Target, a DNA polymerase ligase N-terminal domain-containing protein from Actinoplanes: MEPAFVLHDHRKPRPHFDLRLEEDGVLRSWAVPRGLPTDPARNRLAVAVPDHDLDHLTYTDADKSIADIGWWQEEDRNDKRIVFTLHGRDGSHRYALIHTDGVNWLLHRTKEQPR

Starting design, a 71-residue helical minibinder: DEEEEEERRFERNMERFARKMIKTLRDLKSDNDDDDLDDLAGNSPHVVREILEEMPDWGEGNGDYRRFLFR

The site combines strands and loops. The binder's first helix lies against target Ile98, Thr100, Asp101 and Asn104. Its second runs from target Arg81, His108 and Lys111 across Leu106 to Arg42 through Leu45, and its tail reaches Ala31 and Val47. All structures and binding effects here are predicted from computer models, not measured. Mutated residues are always the binder's, and their contact partners the target's.

The first variant changes Ile51 to Leu and Arg71 to Ile. Ile51, in the second helix, packs against target Asn43, Arg44, Leu45 and Leu106, while the terminal Arg71 only grazes His10 and His52. The variant likely ranks alongside the starting design, which remains the running best. Leu51 keeps all but Asn43, suggesting that either aliphatic shape fits.

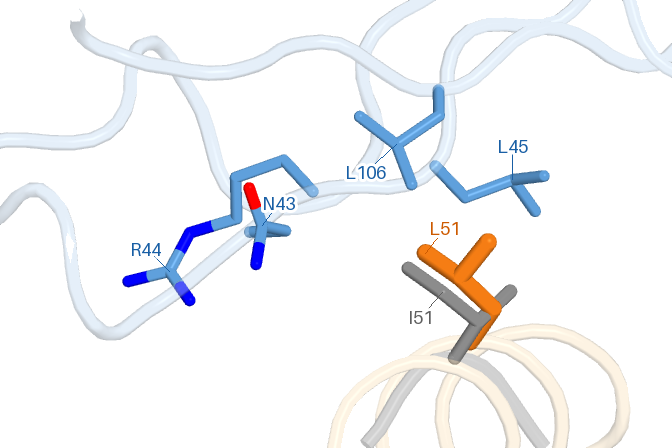
Ile51 to Leu near Leu45 and Leu106, with the old side chain gray, the new one orange and target residues blue. In every panel, a dashed line is a polar contact in that particular model; only those that persist from model to model count as bonds in the text.

Next come Glu50 to Leu and Leu69 to Met. Glu50 hydrogen-bonds to the backbone and side chain of target Asn43, and Leu69 rests on Ala31 and Val47. Of the two designs, the running best is predicted to bind better. The variant has no reliable pose, possibly because leucine cannot supply those hydrogen bonds.

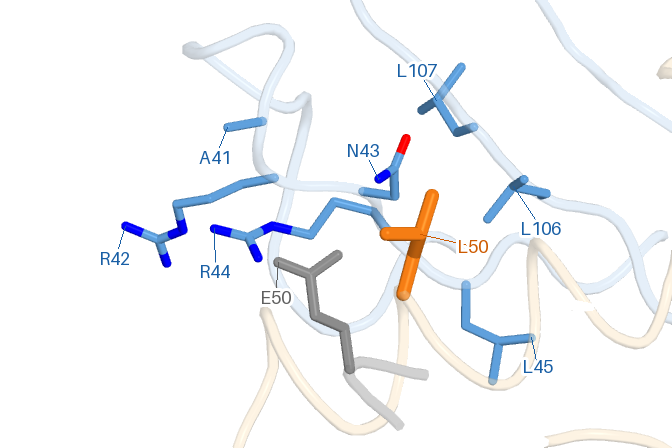
Glu50 to Leu, overlaid on the earlier pose, near Arg42 and Asn43.

Thr24 to Ile, Leu40 to Tyr and Phe68 to His alter residues touching, respectively, target Thr100, the Leu106 and His108 pair, and Pro13. A loss in affinity is expected. The binder cannot be placed with confidence; tyrosine may crowd the strand surface, but no mutation is isolated.

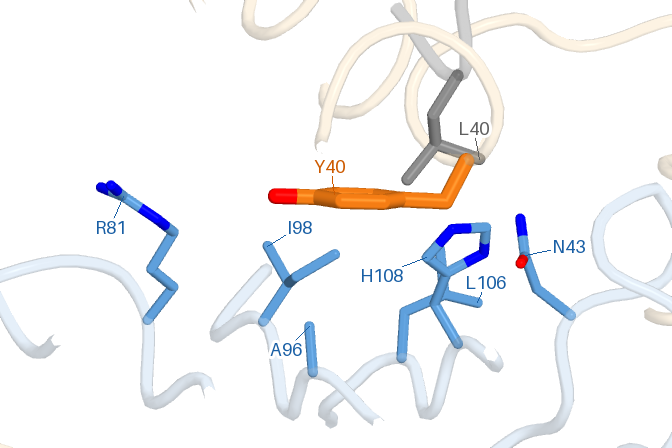
Leu40 to Tyr near Leu106 and His108.

Another variant combines Asp27 to Glu, Leu37 to Glu and Glu50 to Tyr. Asp27 brushes target Lys80, Leu37 lies against Arg81, and Glu50 bonds to Asn43. Predicted affinity worsens, and the pose is uncertain. A charge replacing a packing residue and a ring replacing a flexible polar chain are both plausible causes.

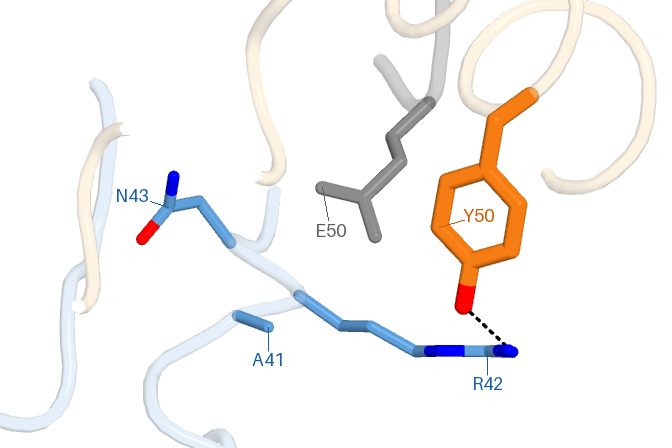
Glu50 to Tyr near Ala41, Arg42 and Asn43.

Phe17 to Lys accompanies Glu60 to Tyr and Arg71 to His. Only Phe17, in the first helix, has a firm partner, target Asn104. The modelled grip loosens and no dependable pose emerges, perhaps because the phenyl ring supports the interface or the binder's own fold.

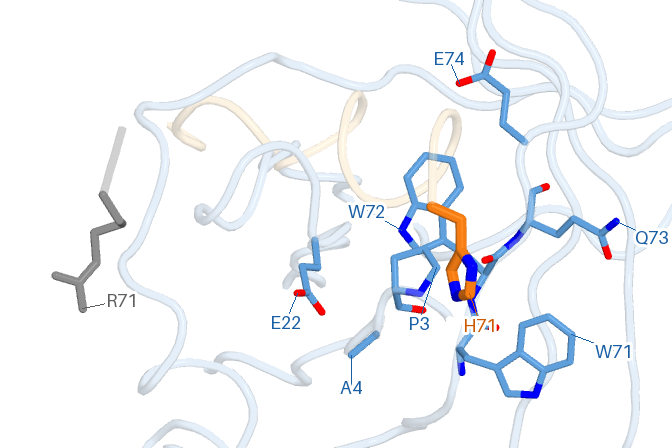
Arg71 to His, overlaid on the earlier pose, near target Glu22, Trp71 and Trp72.

Leu37 to Phe and Asp57 to Gly replace a residue against target Arg81 and one that bonds to Arg14 and forms a salt bridge with Arg34. The variant likely ranks level with the running best and is not kept. Phe37 additionally reaches Ala96 and Ile98, which may offset the loss of Asp57's contacts and Glu50's hydrogen bonds.

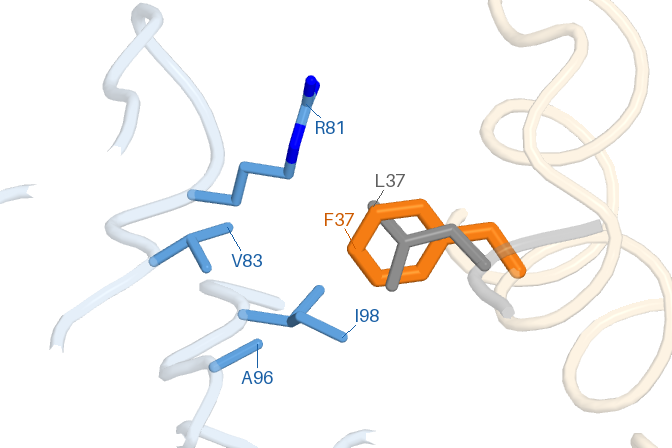
Leu37 to Phe near Arg81, Val83, Ala96 and Ile98.

Asp31 to Asn changes a residue without a steady partner, and Asp36 to Glu lengthens one that hydrogen-bonds to target His108 and the Lys111 backbone. The running best is computed to be the better binder. The variant's placement is unresolved, so the contacts offer no explanation.

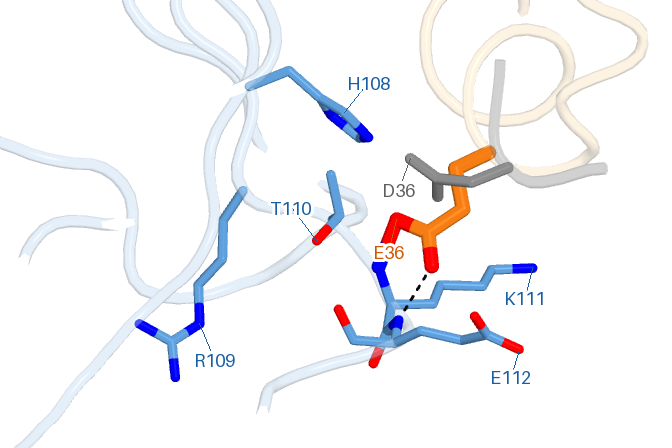
Asp36 to Glu near His108, Thr110 and Lys111.

Glu50 to Gln and Leu69 to Phe revisit the contacts with target Asn43 and with Ala31 and Val47. A gain in affinity is predicted, and this becomes the running best. In a shifted pose, Gln50 keeps the Asn43 bonds and adds one to the Ala41 backbone, while Phe69 has no steady partner. An amide can donate as well as accept hydrogen bonds, which may suit this loop, although the mutations are not separated.

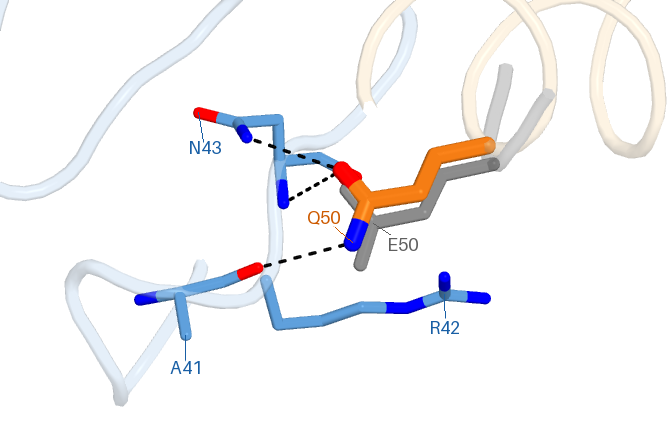
Glu50 to Gln near Ala41, Arg42 and Asn43.

Thr24 to Arg is paired with Asp57 to Glu. In the current pose, Thr24 skims target Ile98 through Thr100, and Asp57 has no stable contact. Predicted affinity is maintained, and the running best stands. The pose moves, with Arg24 bonding to the His99 backbone and Glu57 pairing with Arg34. Repulsion between Arg24 and nearby target Lys80 may cancel these gains.

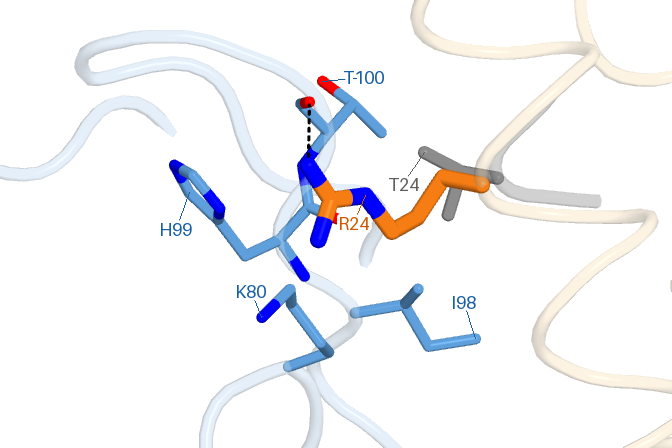
Thr24 to Arg near Lys80, His99 and Thr100.

Leu37 to Phe returns with Trp58 to Leu. Leu37 now only grazes target Arg81 and His108, whereas Trp58 covers His16, Pro33 and Val47. The modelled grip neither tightens nor loosens, and neither mutation is kept. Phe37 meets Arg81, Val83 and Ala96 in a shifted pose while Leu58 loses touch, apparently trading one packing patch for another.

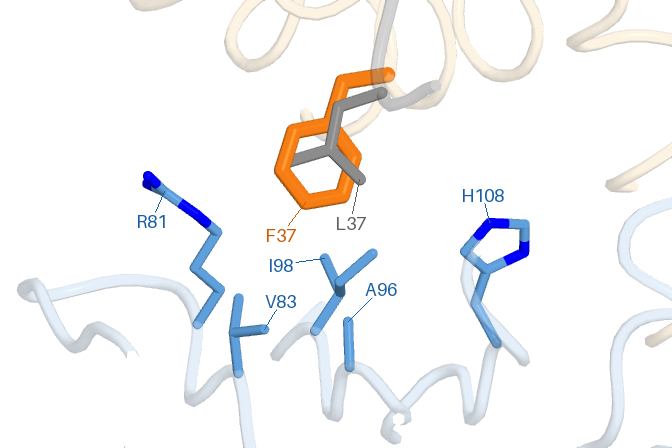
Leu37 to Phe near Arg81, Val83 and Ala96.

Thr24 to His and Glu54 to Leu change the light contact near target His99 and a residue that forms a salt bridge with Arg44 and bonds to the Leu45 backbone. The variant likely ranks far below the running best. It has no credible pose, consistent with an acid being useful among these arginines, though His24 may contribute.

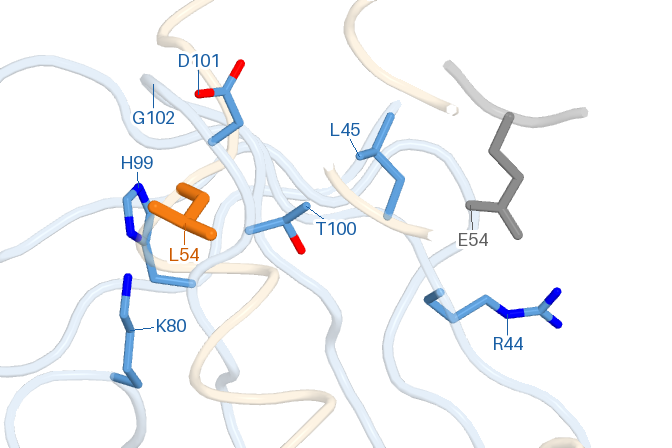
Glu54 to Leu, overlaid on the earlier pose, with Arg44 and Leu45 among the residues drawn.

The next variant combines Thr24 to Arg, Asp31 to Glu and Leu37 to Phe, at positions with faint contacts or none. It is predicted to be by far the better binder and becomes the running best. The pose shifts: Arg24 hydrogen-bonds to target His99, Glu31 forms a salt bridge with Lys80, and Phe37 packs against Arg81 and Ile98. Since earlier variants with Arg24 or Phe37 only tied, Glu31 may complete the set by balancing the charge of Lys80 beside Arg24.

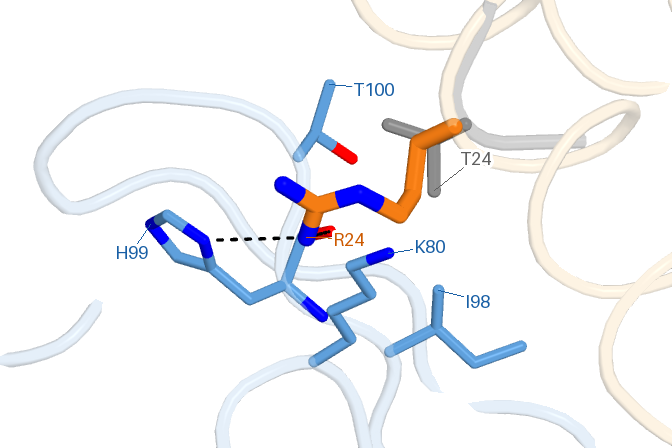
Thr24 to Arg near Lys80, Ile98, His99 and Thr100.

Phe17 to Gln removes a ring from target Thr100 and Asn104, and Gln50 to Asn shortens the link to Ala41 and Asn43. A large loss in affinity is expected, and the pose is indeterminate. Asparagine may fall short of the loop, and this is again a polar replacement for Phe17.

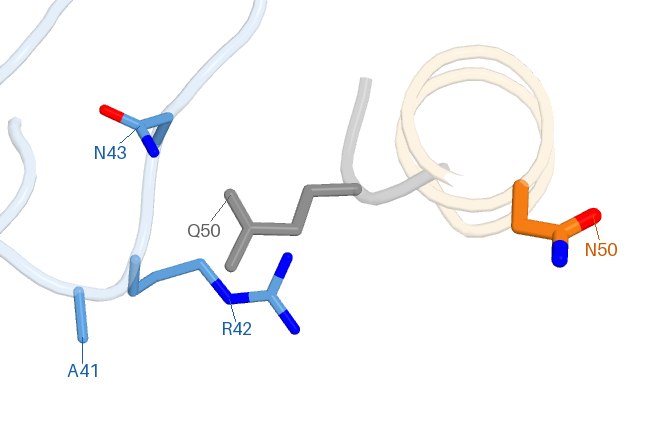
Gln50 to Asn, overlaid on the earlier pose, near Ala41, Arg42 and Asn43.

Arg24 to His and Leu40 to Ile alter contacts with target Lys80 and His99, and with His108. Predicted affinity declines. Ile40 adds Leu106, but His24 moves to Thr100 and Asp101, and binder Lys20 loses its salt bridge to Asp101. The shorter histidine may disturb how the first helix sits.

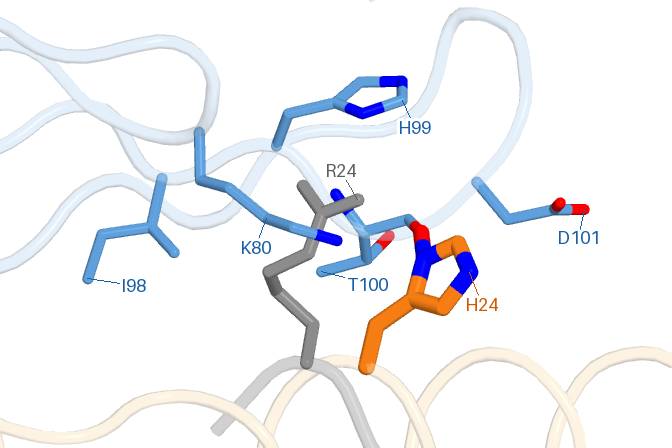
Arg24 to His near Lys80, His99, Thr100 and Asp101.

Asp36 to Glu, Trp58 to Leu and Arg67 to Glu follow. Asp36 holds target His108 and Lys111, Trp58 lies on His16 and Pro33, and Arg67 has no steady partner. The modelled grip loosens sharply. Glu36 keeps the same contacts, Leu58 loses its own, and some first-helix packing disappears. Because Leu58 was tolerated earlier, this only partly explains the drop.

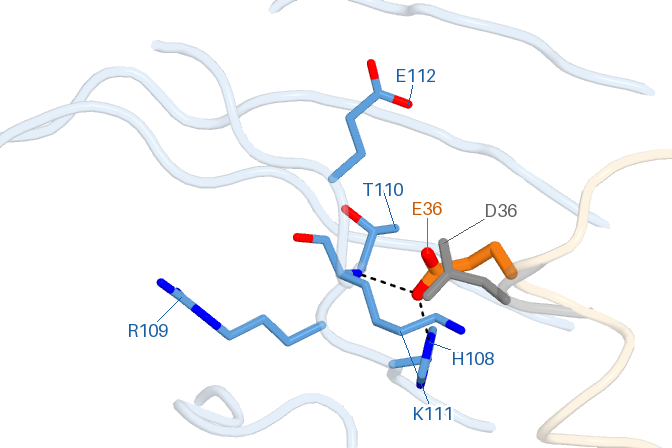
Asp36 to Glu near His108, Thr110 and Lys111.

Arg16 to Thr, Ile51 to Leu and Phe69 to Met are made together. Arg16 has no stable partner, Ile51 sits on target Asn43 through Leu45 and Leu106, and Phe69 now touches Ala31, Val47 and Val49. The variant likely ranks above the running best and replaces it. Leu51 keeps the same partners, Met69 moves to target His16, and binder Met21 gains Ile98 and Leu106. That added hydrophobic packing may help, but cannot be traced to one mutation.

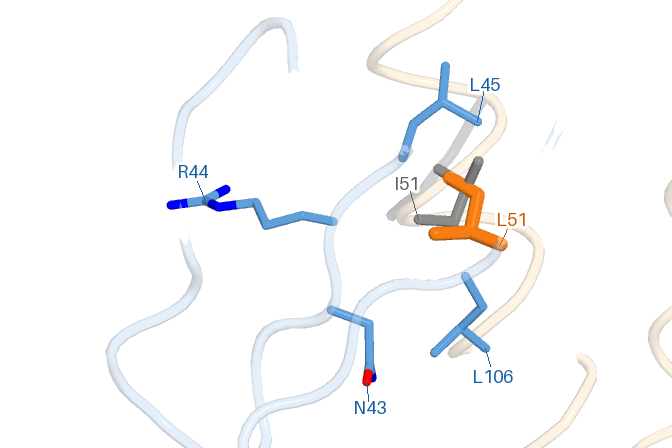
Ile51 to Leu near Asn43, Arg44, Leu45 and Leu106.

Thr16 to Arg reverts a position without contacts, and Asn32 to Asp alters a loop residue hydrogen-bonded to target Arg81. The running best is predicted to bind far better. Asp32 forms a salt bridge with Arg81, but the pose shifts and binder Glu54 loses its bridge to Arg42. A new ion pair thus need not help, and either mutation could be responsible.

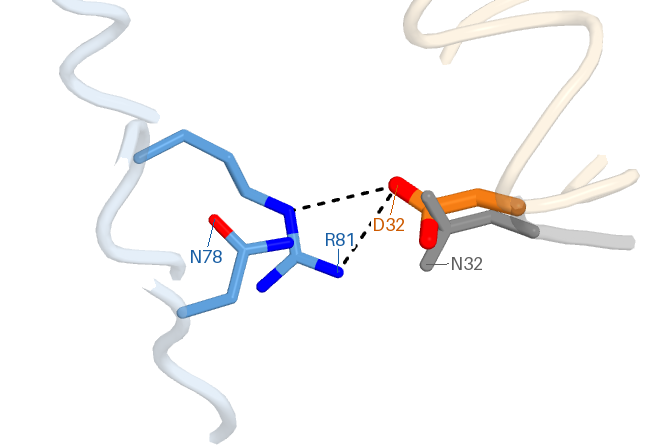
Asn32 to Asp near Asn78 and Arg81.

Met21 to Leu, Arg66 to Ala and Phe68 to Asp change residues lying, respectively, on target Ile98, Thr100 and Leu106, on Val103, and on Pro13. A loss in affinity is computed. Leu21 retains only Thr100, and the other two largely let go, so reduced packing is the likely cause.

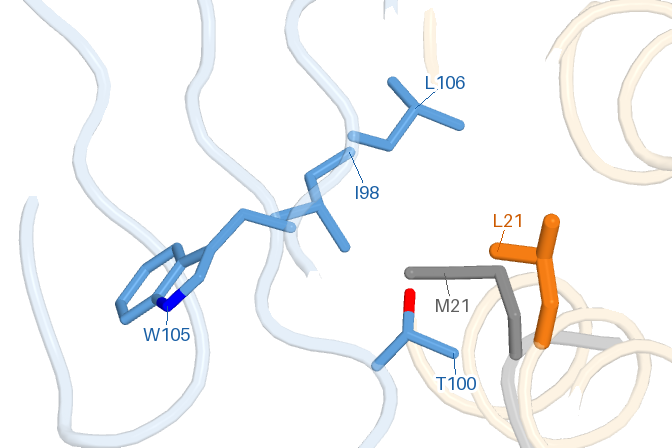
Met21 to Leu near Ile98, Thr100 and Leu106.

Ser30 to Glu and Gly59 to Ala affect helical positions with no contact beyond Gly59 grazing target Arg14. The modelled grip tightens, and both are kept. Neither new residue steadily touches the target, so direct contacts do not explain the gain. Both favor helix formation more than their predecessors and may steady the binder.

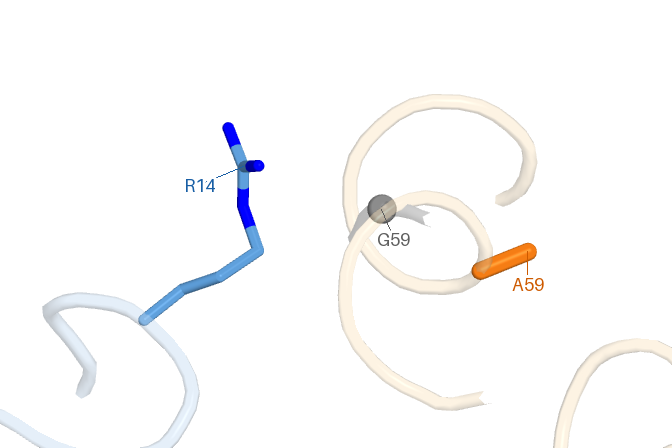
Gly59 to Ala near Arg14.

This variant is the best overall, with a confidently modelled interface and a predicted affinity far above that of the start. It carries Thr16, Arg24, Glu30, Glu31, Phe37, Gln50, Leu51, Ala59 and Met69.

Final design: DEEEEEERRFERNMETFARKMIKRLRDLKEENDDDDFDDLAGNSPHVVRQLLEEMPDWAEGNGDYRRFMFR

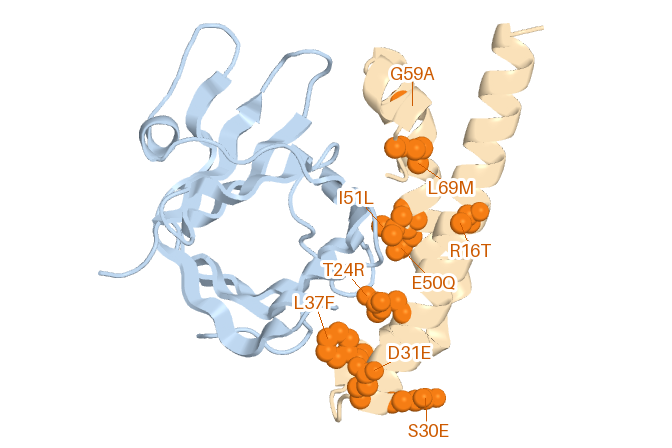
The final complex, with the target pale blue, the binder pale orange and side chains that differ from the start as orange spheres.

The predictions favor a hydrophobic center, with binder Met21, Leu25, Leu28, Phe37 and an aliphatic residue at 51 covering target Ile98, Leu106 and Leu45, flanked by Phe17, Leu40 and Trp58. Around it they favor polar side chains of the proper reach: Gln50 for the target's Ala41 to Asn43 loop, Asp36 for His108 and Lys111, Glu54 for Arg44 and Leu45, Lys20 for Asp101, Asn32 for Arg81, and Arg24 with Glu31 at Lys80. Helix-forming residues at 30 and 59 also appear useful. Although these mutations were never tested singly, the predictions argue against polar residues at 17, histidine at 24, glutamate at 36, leucine, tyrosine or asparagine at 50, and leucine at 21 or 54.